The target is the HTH-type transcriptional regulator TrpI, from Pseudomonadota.

Target sequence: MRRKIPSTAALVAFESAARHQSFTKAADELSLTQSAICRQIGGLESFLNVELFRRSRRGVVLTEAGVAYSRKVAAQLDAVERDTLALMGNQGTSSIELAVVPTFGTQWLLPRLRTFQQLHPEVTVHLTNRTRPFLFADTHFDAAIYYGDAEWSGTQAHFLMHEHLLPVCSPALLGDAPVDAERIATLPLLQQTTRPYAWRQWFAAQGMSVARDMTGPRLELFSMLAQAAQHEMGIALIPPFLIQRELKDGSLVIALDRAVPNNDRGYYLMVPERKAESSALKAFRDWLLVQAATYQQA

Starting minibinder sequence: SDEEVDELMREAYRLIVEIILEAHREGIGDVEEMAEDLEEEMFEFIQELREMARNGATEEELRELLRKYEERFREILERYRRRNQ

Here is the predicted structure of the unmutated complex.
């Protein structure tokens, strides 16, 4: 049965033109003339019987259908390219496409991956940052490292560690005076956008009600919080596993060794049920569980 | 078969996790150093396991290899227990 899809040339031209919102820039990218891009787009619209672009005084603008279709086409072209490169580069090897939360991936996982490569040289791990939930079926990810609860339908969840948020700042912010929770309440607070109640929970655990516990700059990543704290912008709640170097060299200190109370959330490896029998993923999972167990806090 | 090799590797990793968790519970302070020693033994296990499987070793022969390395993993824990005293 013949597939009822547009030509590759038309899809590539469309994706480039949509991303640039310019037929001229798409032509430059693809080493084609502008008239060739117009022909490809026109042919695609005729094949679909749908307008993907409309005229504008300042160039071309995507229709609603064009916006939706361009995102799907881009995802599928990326998938084909990834599979093609994998085939070309992975003669006798396999690969894992792993989604990770950014700071965990860069600060904890990446430094440890060398030992996995030594044990399993036939497996290549590809890391992609993901900060928002997704459906595995809509992606090419084989697994994810995720912060949350163990409730992800159609997956196996493997617990790695709790977050363990501690108040962290530069030594200069504290000076010589004793540090207690009341002193911390007077300092400039730094907020993690995705942990908006962390300071409230921390002060409540100290038996305190602090009206200003949600004030101060909001920063999206723990790595941003660590940088802000190093530059004396305030005090932040940060997991120690993300700042081991800074703690060792003294550019950051734990102001008070009392963590936000644990909740039912943590860092998990999530594996789709259909991927659970992959030899590469089983090896990675088992290796990762050793790494997490080794790191376990007393 | 490849499935047999995979299962034996999983059993070895599971034992290593159990040993590491036990070391933490006992208050062994050198757990990272112990984990490095276990990793070196795991590397040797994997190399020997794959070589034997390529040479047509039976399931019984592969399981005997696993038992040999499980004993070595436990000996590493005992070595660190003695250091901790």
């Amino acid at each position: 049965m013949r597939r009822k899809i547009p030509s590759t040339a038309a899809l590539v031209a469309f994706e480039s033109a949509a991303r640039h919102q310019s037929f001229t820039k798409a032509a430059d990218e693809l080493s084609l003339t502008q008239s060739a891009i117009c022909r490809q787009i026109g042919g695609l619209e005729s094949f679909l019987n749908v307008e993907l672009f409309r005229r504008s005084r300042r160039g071309v603008v995507l229709t609603e259908a064009g916006v939706a279709y361009s995102r799907k086409v881009a995802a599928q072209l990326d998938a084909v390219e990834r599979d093609t490169l994998a085939l070309m580069g992975n003669q006798g090897t396999s690969s894992i496409e792993l989604a990770v939360v950014p700071t965990f991936g860069t600060q904890w996982l990446l430094p440890r991956l060398r030992t996995f490569q030594q044990l399993h040289p036939e497996v290549t791990v590809h890391l992609t940052n993901r900060t928002r939930p997704f459906l595995f079926a809509d992606t090419h990810f084989d697994a994810a490292i995720y912060y949350g609860d163990a409730e992800w339908s159609g997956t196996q969840a493997h617990f790695l560690m709790h977050e363990h948020l501690l108040p962290v700042c530069s030594p200069a912010l504290l000076g010589d005076a004793p540090v207690d929770a009341e002193r911390i309440a007077t300092l400039p607070l730094l907020q993690q956008t995705t942990r908006p109640y962390a300071w409230r929970q921390w002060f409540a655990a100290q038996g305190m009600s602090v009206a200003r516990d949600m004030t101060g700059p909001r920063l999206e990543l723990f790595s941003m919080l660590a940088q802000a704290a190093q530059h004396e912008m305030g005090i932040a709640l940060i997991p120690p596993f993300l700042i081991q170097r800074e703690l060792k060299d003294g550019s950051l200190v734990i102001a008070l060794d009392r963590a936000v109370p644990n909740n039912d959330r943590g860092y998990y490896l999530m594996v789709p049920e259909r991927k659970a029998e992959s030899s590469a993923l089983k090896a990675f999972r088992d290796w990762l569980l050793v790494q997490a167990a080794t790191y376990q806090q007393a | 078969s490849d499935e047999e090799v995979d299962e034996l590797m999983r059993e070895a990793y599971r034992l290593i996790v159990e040993i590491i968790l036990e070391a933490h519970r006992e208050g062994i302070g050198d757990v990272e150093e112990m984990a490095e020693d276990l990793e070196e033994e795991m590397f040797e296990f994997i190399q020997e396991l794959r070589e034997m499987a390529r040479n047509g070793a039976t399931e019984e022969e592969l399981r005997e290899l696993l038992r040999k390395y499980e004993e070595r993993f436990r000996e590493i824990l005992e070595r660190y227990r003695r250091r901790n005293q």

All structures and binding outcomes described here come from a model, and none is a measurement.

## Serine at 13

What does Y13S do to the starting design, our first incumbent? In the binder's first helix, Y13 hydrogen-bonds to the target's H120 and rests against H120, D286 and W287.

The mutation is predicted to diminish binding greatly, and the model cannot place the variant reliably. Serine keeps a hydroxyl, but is probably too short to reach the histidine or cover the surface beneath the ring.

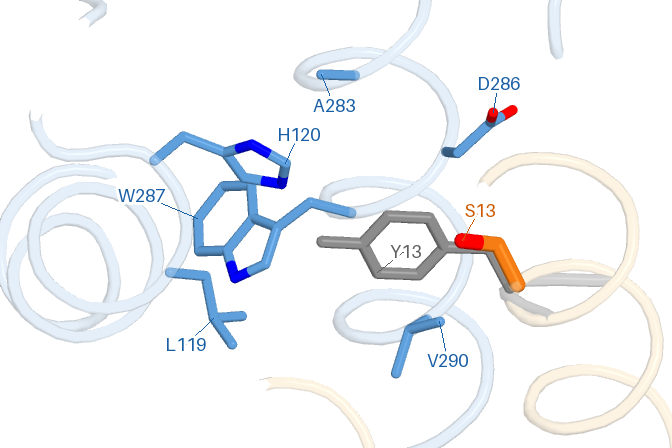
Y13S overlaid on the incumbent's pose near target H120, D286 and W287, with the old side chain gray, the new one orange and target residues blue. Dashes in these pictures mark polar contacts in a single prediction; the text follows the consensus of the predictions, so the two can differ.

## Serine at 31

How does V31S fare? V31, in the binder's second helix, only grazes the target's T294.

This variant comes out far behind in the prediction. S31 meets target Q297, and other contacts shift: binder H24 loses its hydrogen bonds to the backbone of target A293 and T294. Valine may matter mostly for holding this end of the binder in position.

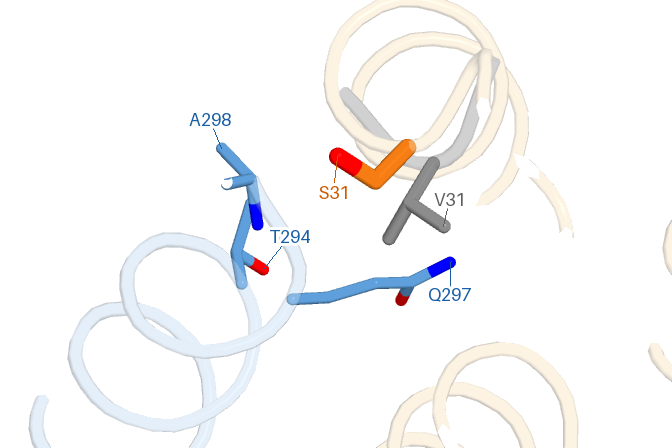
V31S with target T294, Q297 and A298.

## Alanine at 55

Does N55A make a difference? N55, in the binder's second helix, has no lasting contact with the target.

The prediction is essentially unchanged, so the incumbent stays. Alanine makes no steady contact either, and a new hydrogen bond from binder R50 to the backbone of target L119 brings no clear benefit.

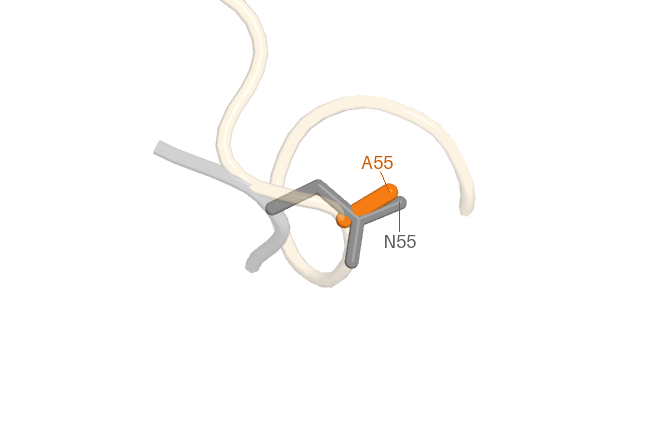
N55A, with no target residue close enough to draw.

## Positions 13, 16 and 43

What about Y13F, I16M and F43L together? Binder Y13 bonds to target H120, I16 lies against target V290, and F43 covers target Q118 and L119.

By the model, the variant is much less likely to bind. F13 sits against target D286, W287 and V290 but loses H120. M16 keeps V290, while L43 retains only L119. The missing hydroxyl and the smaller side chain at 43 are both plausible causes, but neither is tested alone.

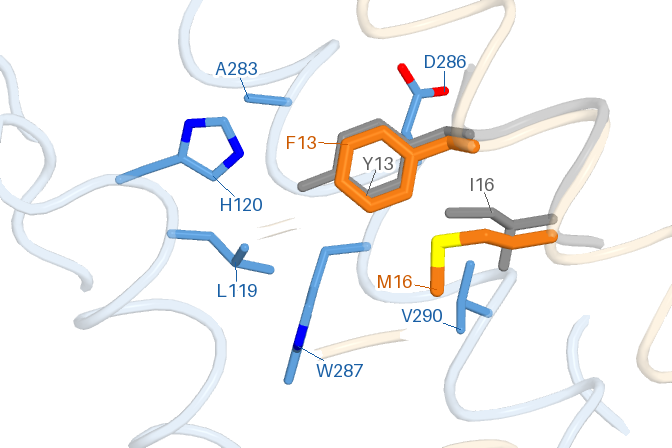
Y13F and I16M among target H120, D286, W287 and V290.

## Asparagine at 30

What happens when D30N removes a negative charge? D30 sits in a binder loop, without steady target contact.

The variant finishes about level in the prediction and is not adopted. N30 also stays clear of the target, which suggests that this charge matters little.

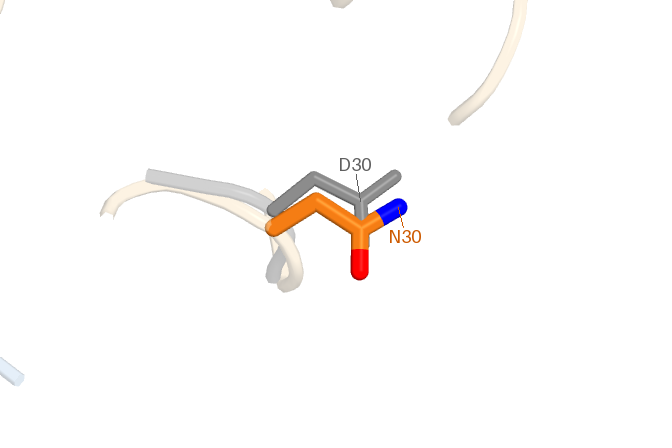
D30N, with no target residue within drawing range.

## Positions 10, 42 and 58

How do R10S, M42Q and T58S work as a set? Binder R10 lies against target K282, close to the positive charges of both K282 and R285. M42 brushes target L119, and T58 is in a loop with no steady target contact.

The set is predicted to boost binding, and all three mutations enter the incumbent. S10 hydrogen-bonds to target D286, Q42 still brushes L119, and S58 remains out of contact. Trading charge repulsion for a hydrogen bond is the likeliest explanation, though no variant isolates R10S.

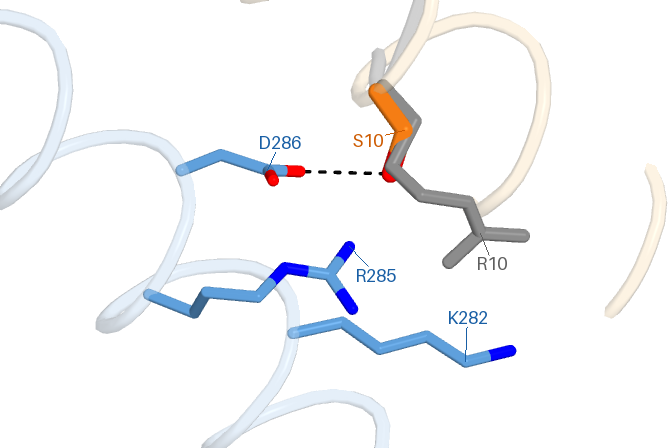
R10S beside target K282, R285 and D286.

## Positions 10, 20 and 32

Where do S10V, I20Y and E32K take the design? Binder S10 bonds to target D286, I20 leans on target A293, and E32 just reaches target T294.

They leave it far behind in the prediction, with no dependable bound structure. Valine's side chain cannot make the serine's hydrogen bond, tyrosine may crowd the target helix, and lysine reverses a charge. Any of these could contribute.

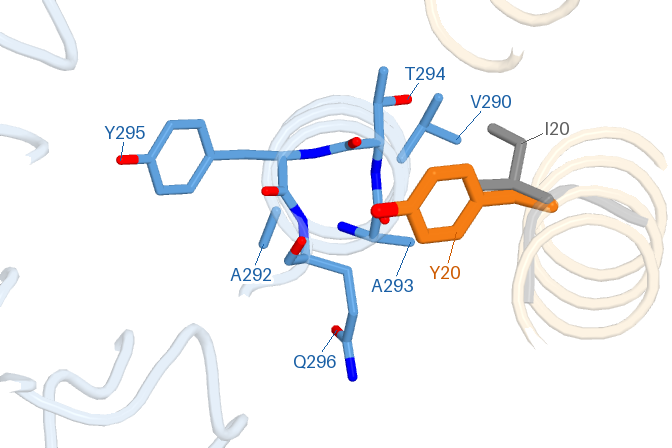
I20Y overlaid on the incumbent's pose near target V290, A293 and T294.

## Glutamine at 21

What is the effect of L21Q? Leucine here, on the binder's first helix, rests against target A293.

Predicted binding hardly moves, and the incumbent keeps its leucine. Q21 only skims A293, so close hydrophobic contact at this position seems dispensable.

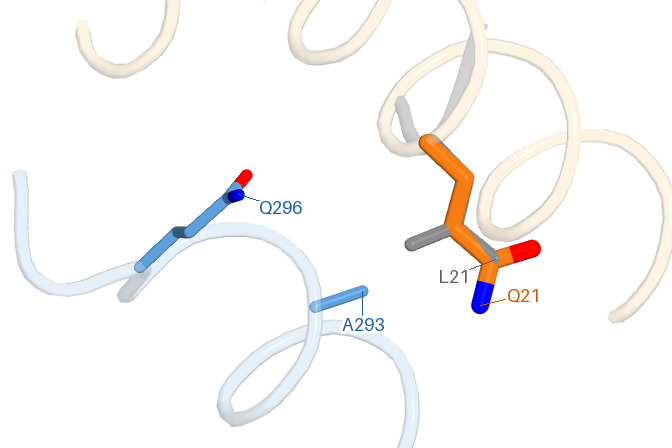
L21Q next to target A293 and Q296.

## Serine at 31 in a new background

How does V31S behave now that the incumbent carries R10S, M42Q and T58S? Binder V31 still makes only glancing contact with target T294.

The mutation is again predicted to diminish binding sharply. S31 brushes target Q297, binder L21 leaves target A293, and binder H24 once more loses its backbone hydrogen bonds. The repeat supports the idea that valine helps position its neighbors.

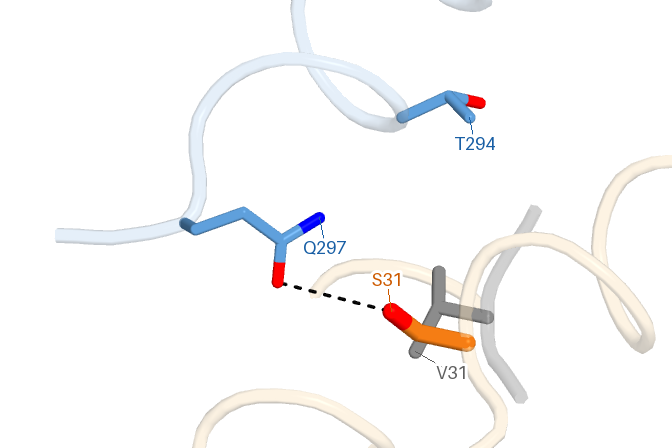
V31S with target T294 and Q297.

## Positions 9, 13 and 35

What comes of combining M9Q, Y13R and A35L? Binder M9 grazes target H120. Y13 bonds to that histidine and also covers target D286, W287 and V290, while A35 sits against target T294.

The variant is far less likely to bind, by the model, which settles on no clear arrangement. Arginine probably replaces the aromatic ring poorly, and leucine may not fit where alanine does, but their effects cannot be separated from each other or from M9Q.

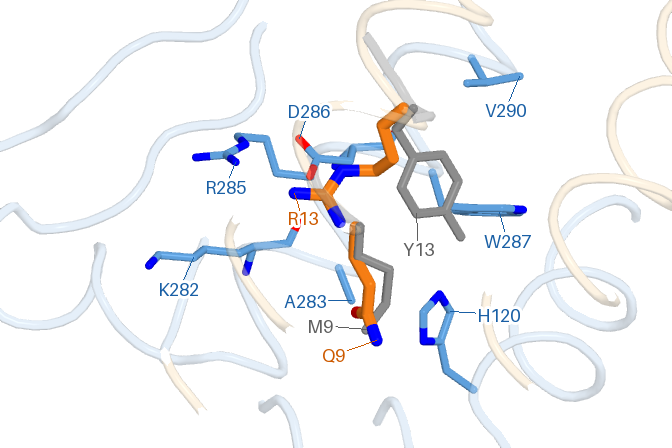
Y13R and M9Q overlaid on the incumbent's pose near target H120, D286 and W287.

## Positions 20, 35 and 43

What if I20K, A35S and F43Y arrive together? Binder I20 contacts target A293, A35 contacts target T294, and F43 lies over target Q118 and L119.

In the prediction, this combination falls far behind, and its placement is uncertain. Each mutation adds a polar or charged group at a nonpolar contact. Burying such groups without partners is costly, which may explain the result without singling out one mutation.

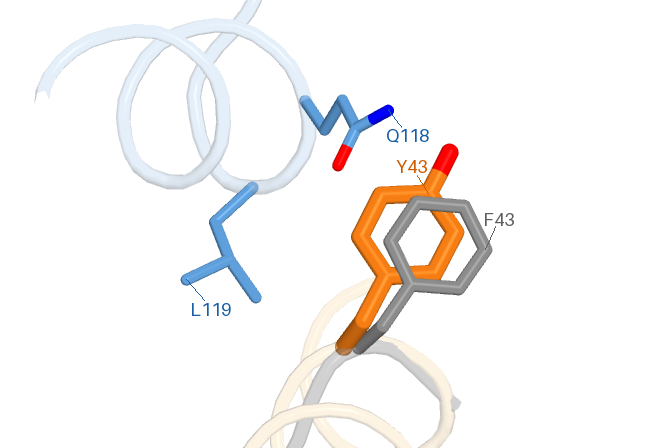
F43Y overlaid on the incumbent's pose beside target Q118 and L119.

## Leucine at 39

What does E39L change? In the binder's second helix, E39 hydrogen-bonds to target T115 and lies against T115 and L119.

The variant comes out ahead in the prediction and becomes the incumbent. L39 gives up T115 and nestles against target L119 and V290. Bridging these greasy side chains is apparently worth more than the hydrogen bond, and it may also avoid the cost of partly burying a charge.

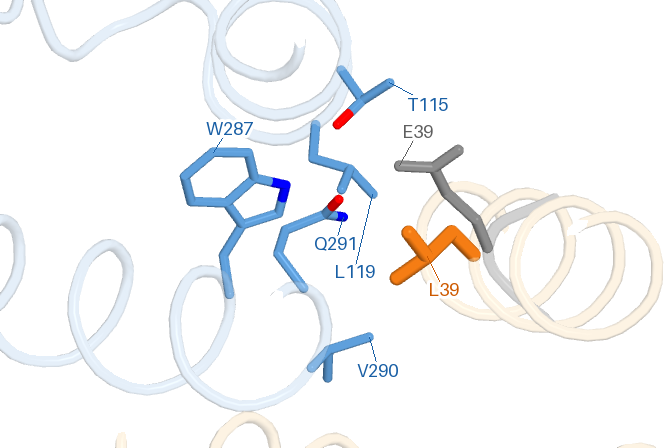
E39L among target T115, L119 and V290.

## Methionine at 20

How does I20M, one hydrophobic residue for another, turn out? Binder I20 now rests on target A293 and T294.

By the model, the variant is much less likely to bind. M20 touches the same residues, so the contacts do not explain the drop. Isoleucine's compact, branched shape may fit better than a long, flexible chain.

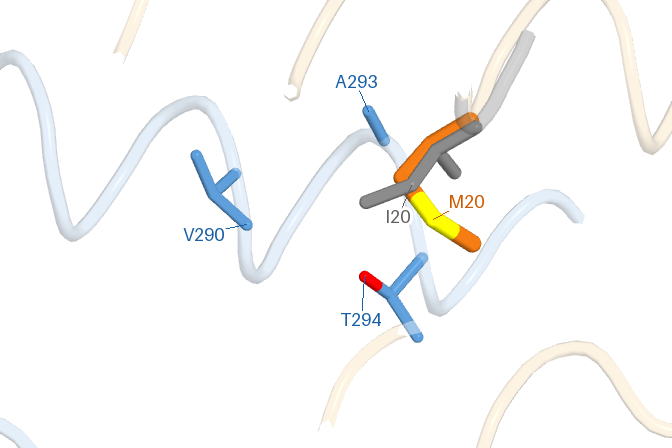
I20M facing target V290, A293 and T294.

## Tyrosine at 24

What follows from H24Y? Binder H24 hydrogen-bonds to the backbone of A293 and T294, at the end of a target helix.

The swap is predicted to diminish binding. Y24 keeps the bond to T294 and lies against target T294 and Q296, but the A293 bond disappears, as does binder L21's contact with A293. The smaller histidine probably suits the geometry of this helix end better.

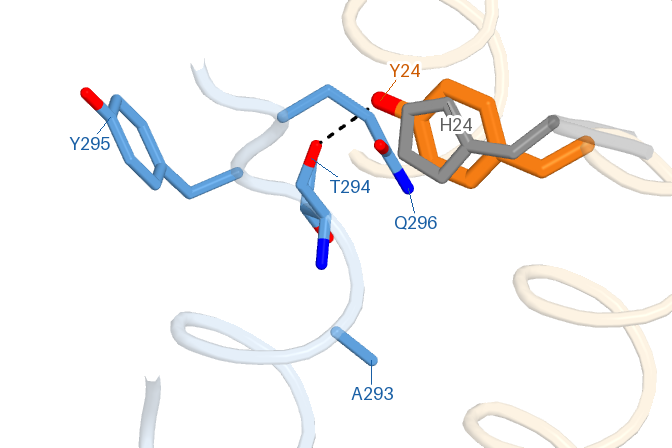
H24Y beside target A293, T294 and Q296.

## Positions 13, 20 and 42

How does the design respond to Y13L, I20T and Q42E? Binder Y13 bonds to target H120 and covers D286, W287 and V290. I20 meets target A293 and T294, and Q42 now rests against target L119.

Predicted binding drops steeply, and no trustworthy complex emerges. Leucine lacks the tyrosine's ring and hydroxyl, threonine offers less hydrophobic surface, and glutamate puts a charge beside a leucine. The loss could come from any or all of them.

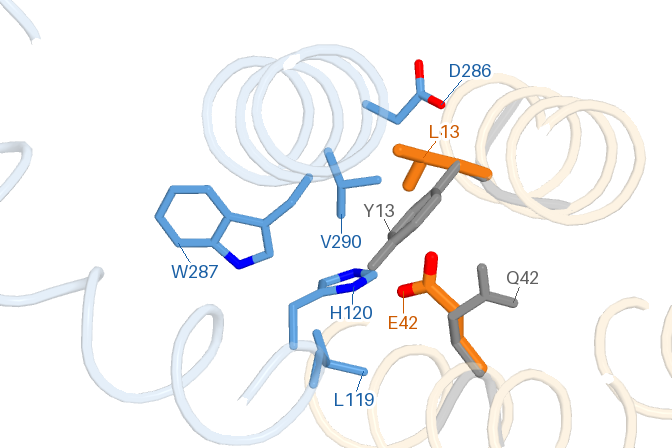
Y13L and Q42E overlaid on the incumbent's pose near target L119, H120 and W287.

## Positions 13, 39 and 46

What do Y13Q, L39I and I46M add up to? Binder Y13 spans target H120, D286, W287 and V290, L39 bridges target L119 and V290, and I46 lightly touches target L119 and H120.

This variant lands far behind in the prediction, without a convincing binding position. Losing the tyrosine is the leading suspect, given the result for Y13S alone, although the other mutations may share responsibility.

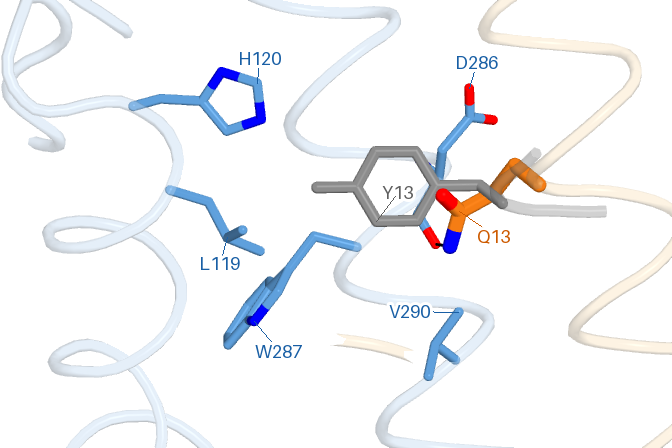
Y13Q near target H120, D286, W287 and V290.

## Histidine at 31

What does V31H bring? Binder V31 has just a light contact with target T294.

The variant is less likely to bind, by the model, and the incumbent stands. H31 grazes T294 much as valine does, so the contacts offer no explanation. Together with the serine results, this suggests a preference for a compact, nonpolar side chain.

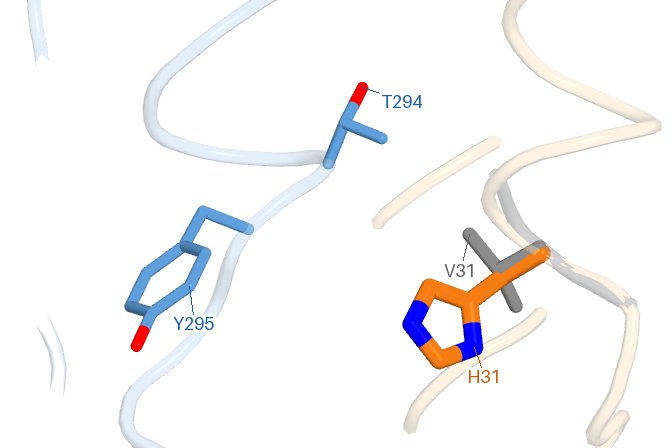
V31H near target T294 and Y295.

## What this target wants

The best design carries R10S, E39L, M42Q and T58S. It comes out far ahead of the start in the prediction, with a confidently modelled interface.

Final sequence: SDEEVDELMSEAYRLIVEIILEAHREGIGDVEEMAEDLLEEQFEFIQELREMARNGASEEELRELLRKYEERFREILERYRRRNQ

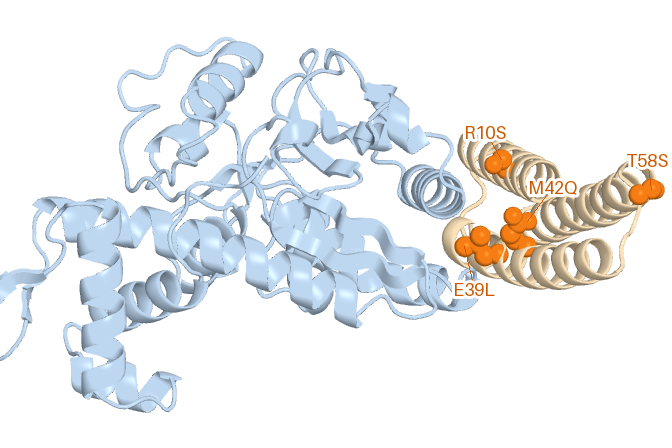
The final complex, with the target pale blue, the binder pale orange and side chains that differ from the start as orange spheres.

The predictions favor a hydrophobic face laid against the target's C-terminal helix and nearby L119. Binder Y13 is central, offering a ring to target D286, W287 and V290 and a hydroxyl to H120. Leucine at binder position 39 links target L119 and V290, and isoleucine at 20 fits A293 and T294. Binder I16, V17, A35 and F43 complete this face, though none is tested alone.

Polar contacts frame it. Histidine is favored at binder position 24, where it bonds to the target backbone. A small, neutral hydrogen-bonding residue appears to suit position 10, facing target D286. Binder D6 bonds to target S279 and binder R50 forms a salt bridge with target E122, both untested. Valine is preferred at binder position 31 despite its slight contact, while positions 21, 30 and 55 tolerate the mutations tried.

The predictions argue against replacing binder Y13, I20, H24 or V31 and, more tentatively, against charges within the hydrophobic face or a positive side chain beside target K282 and R285.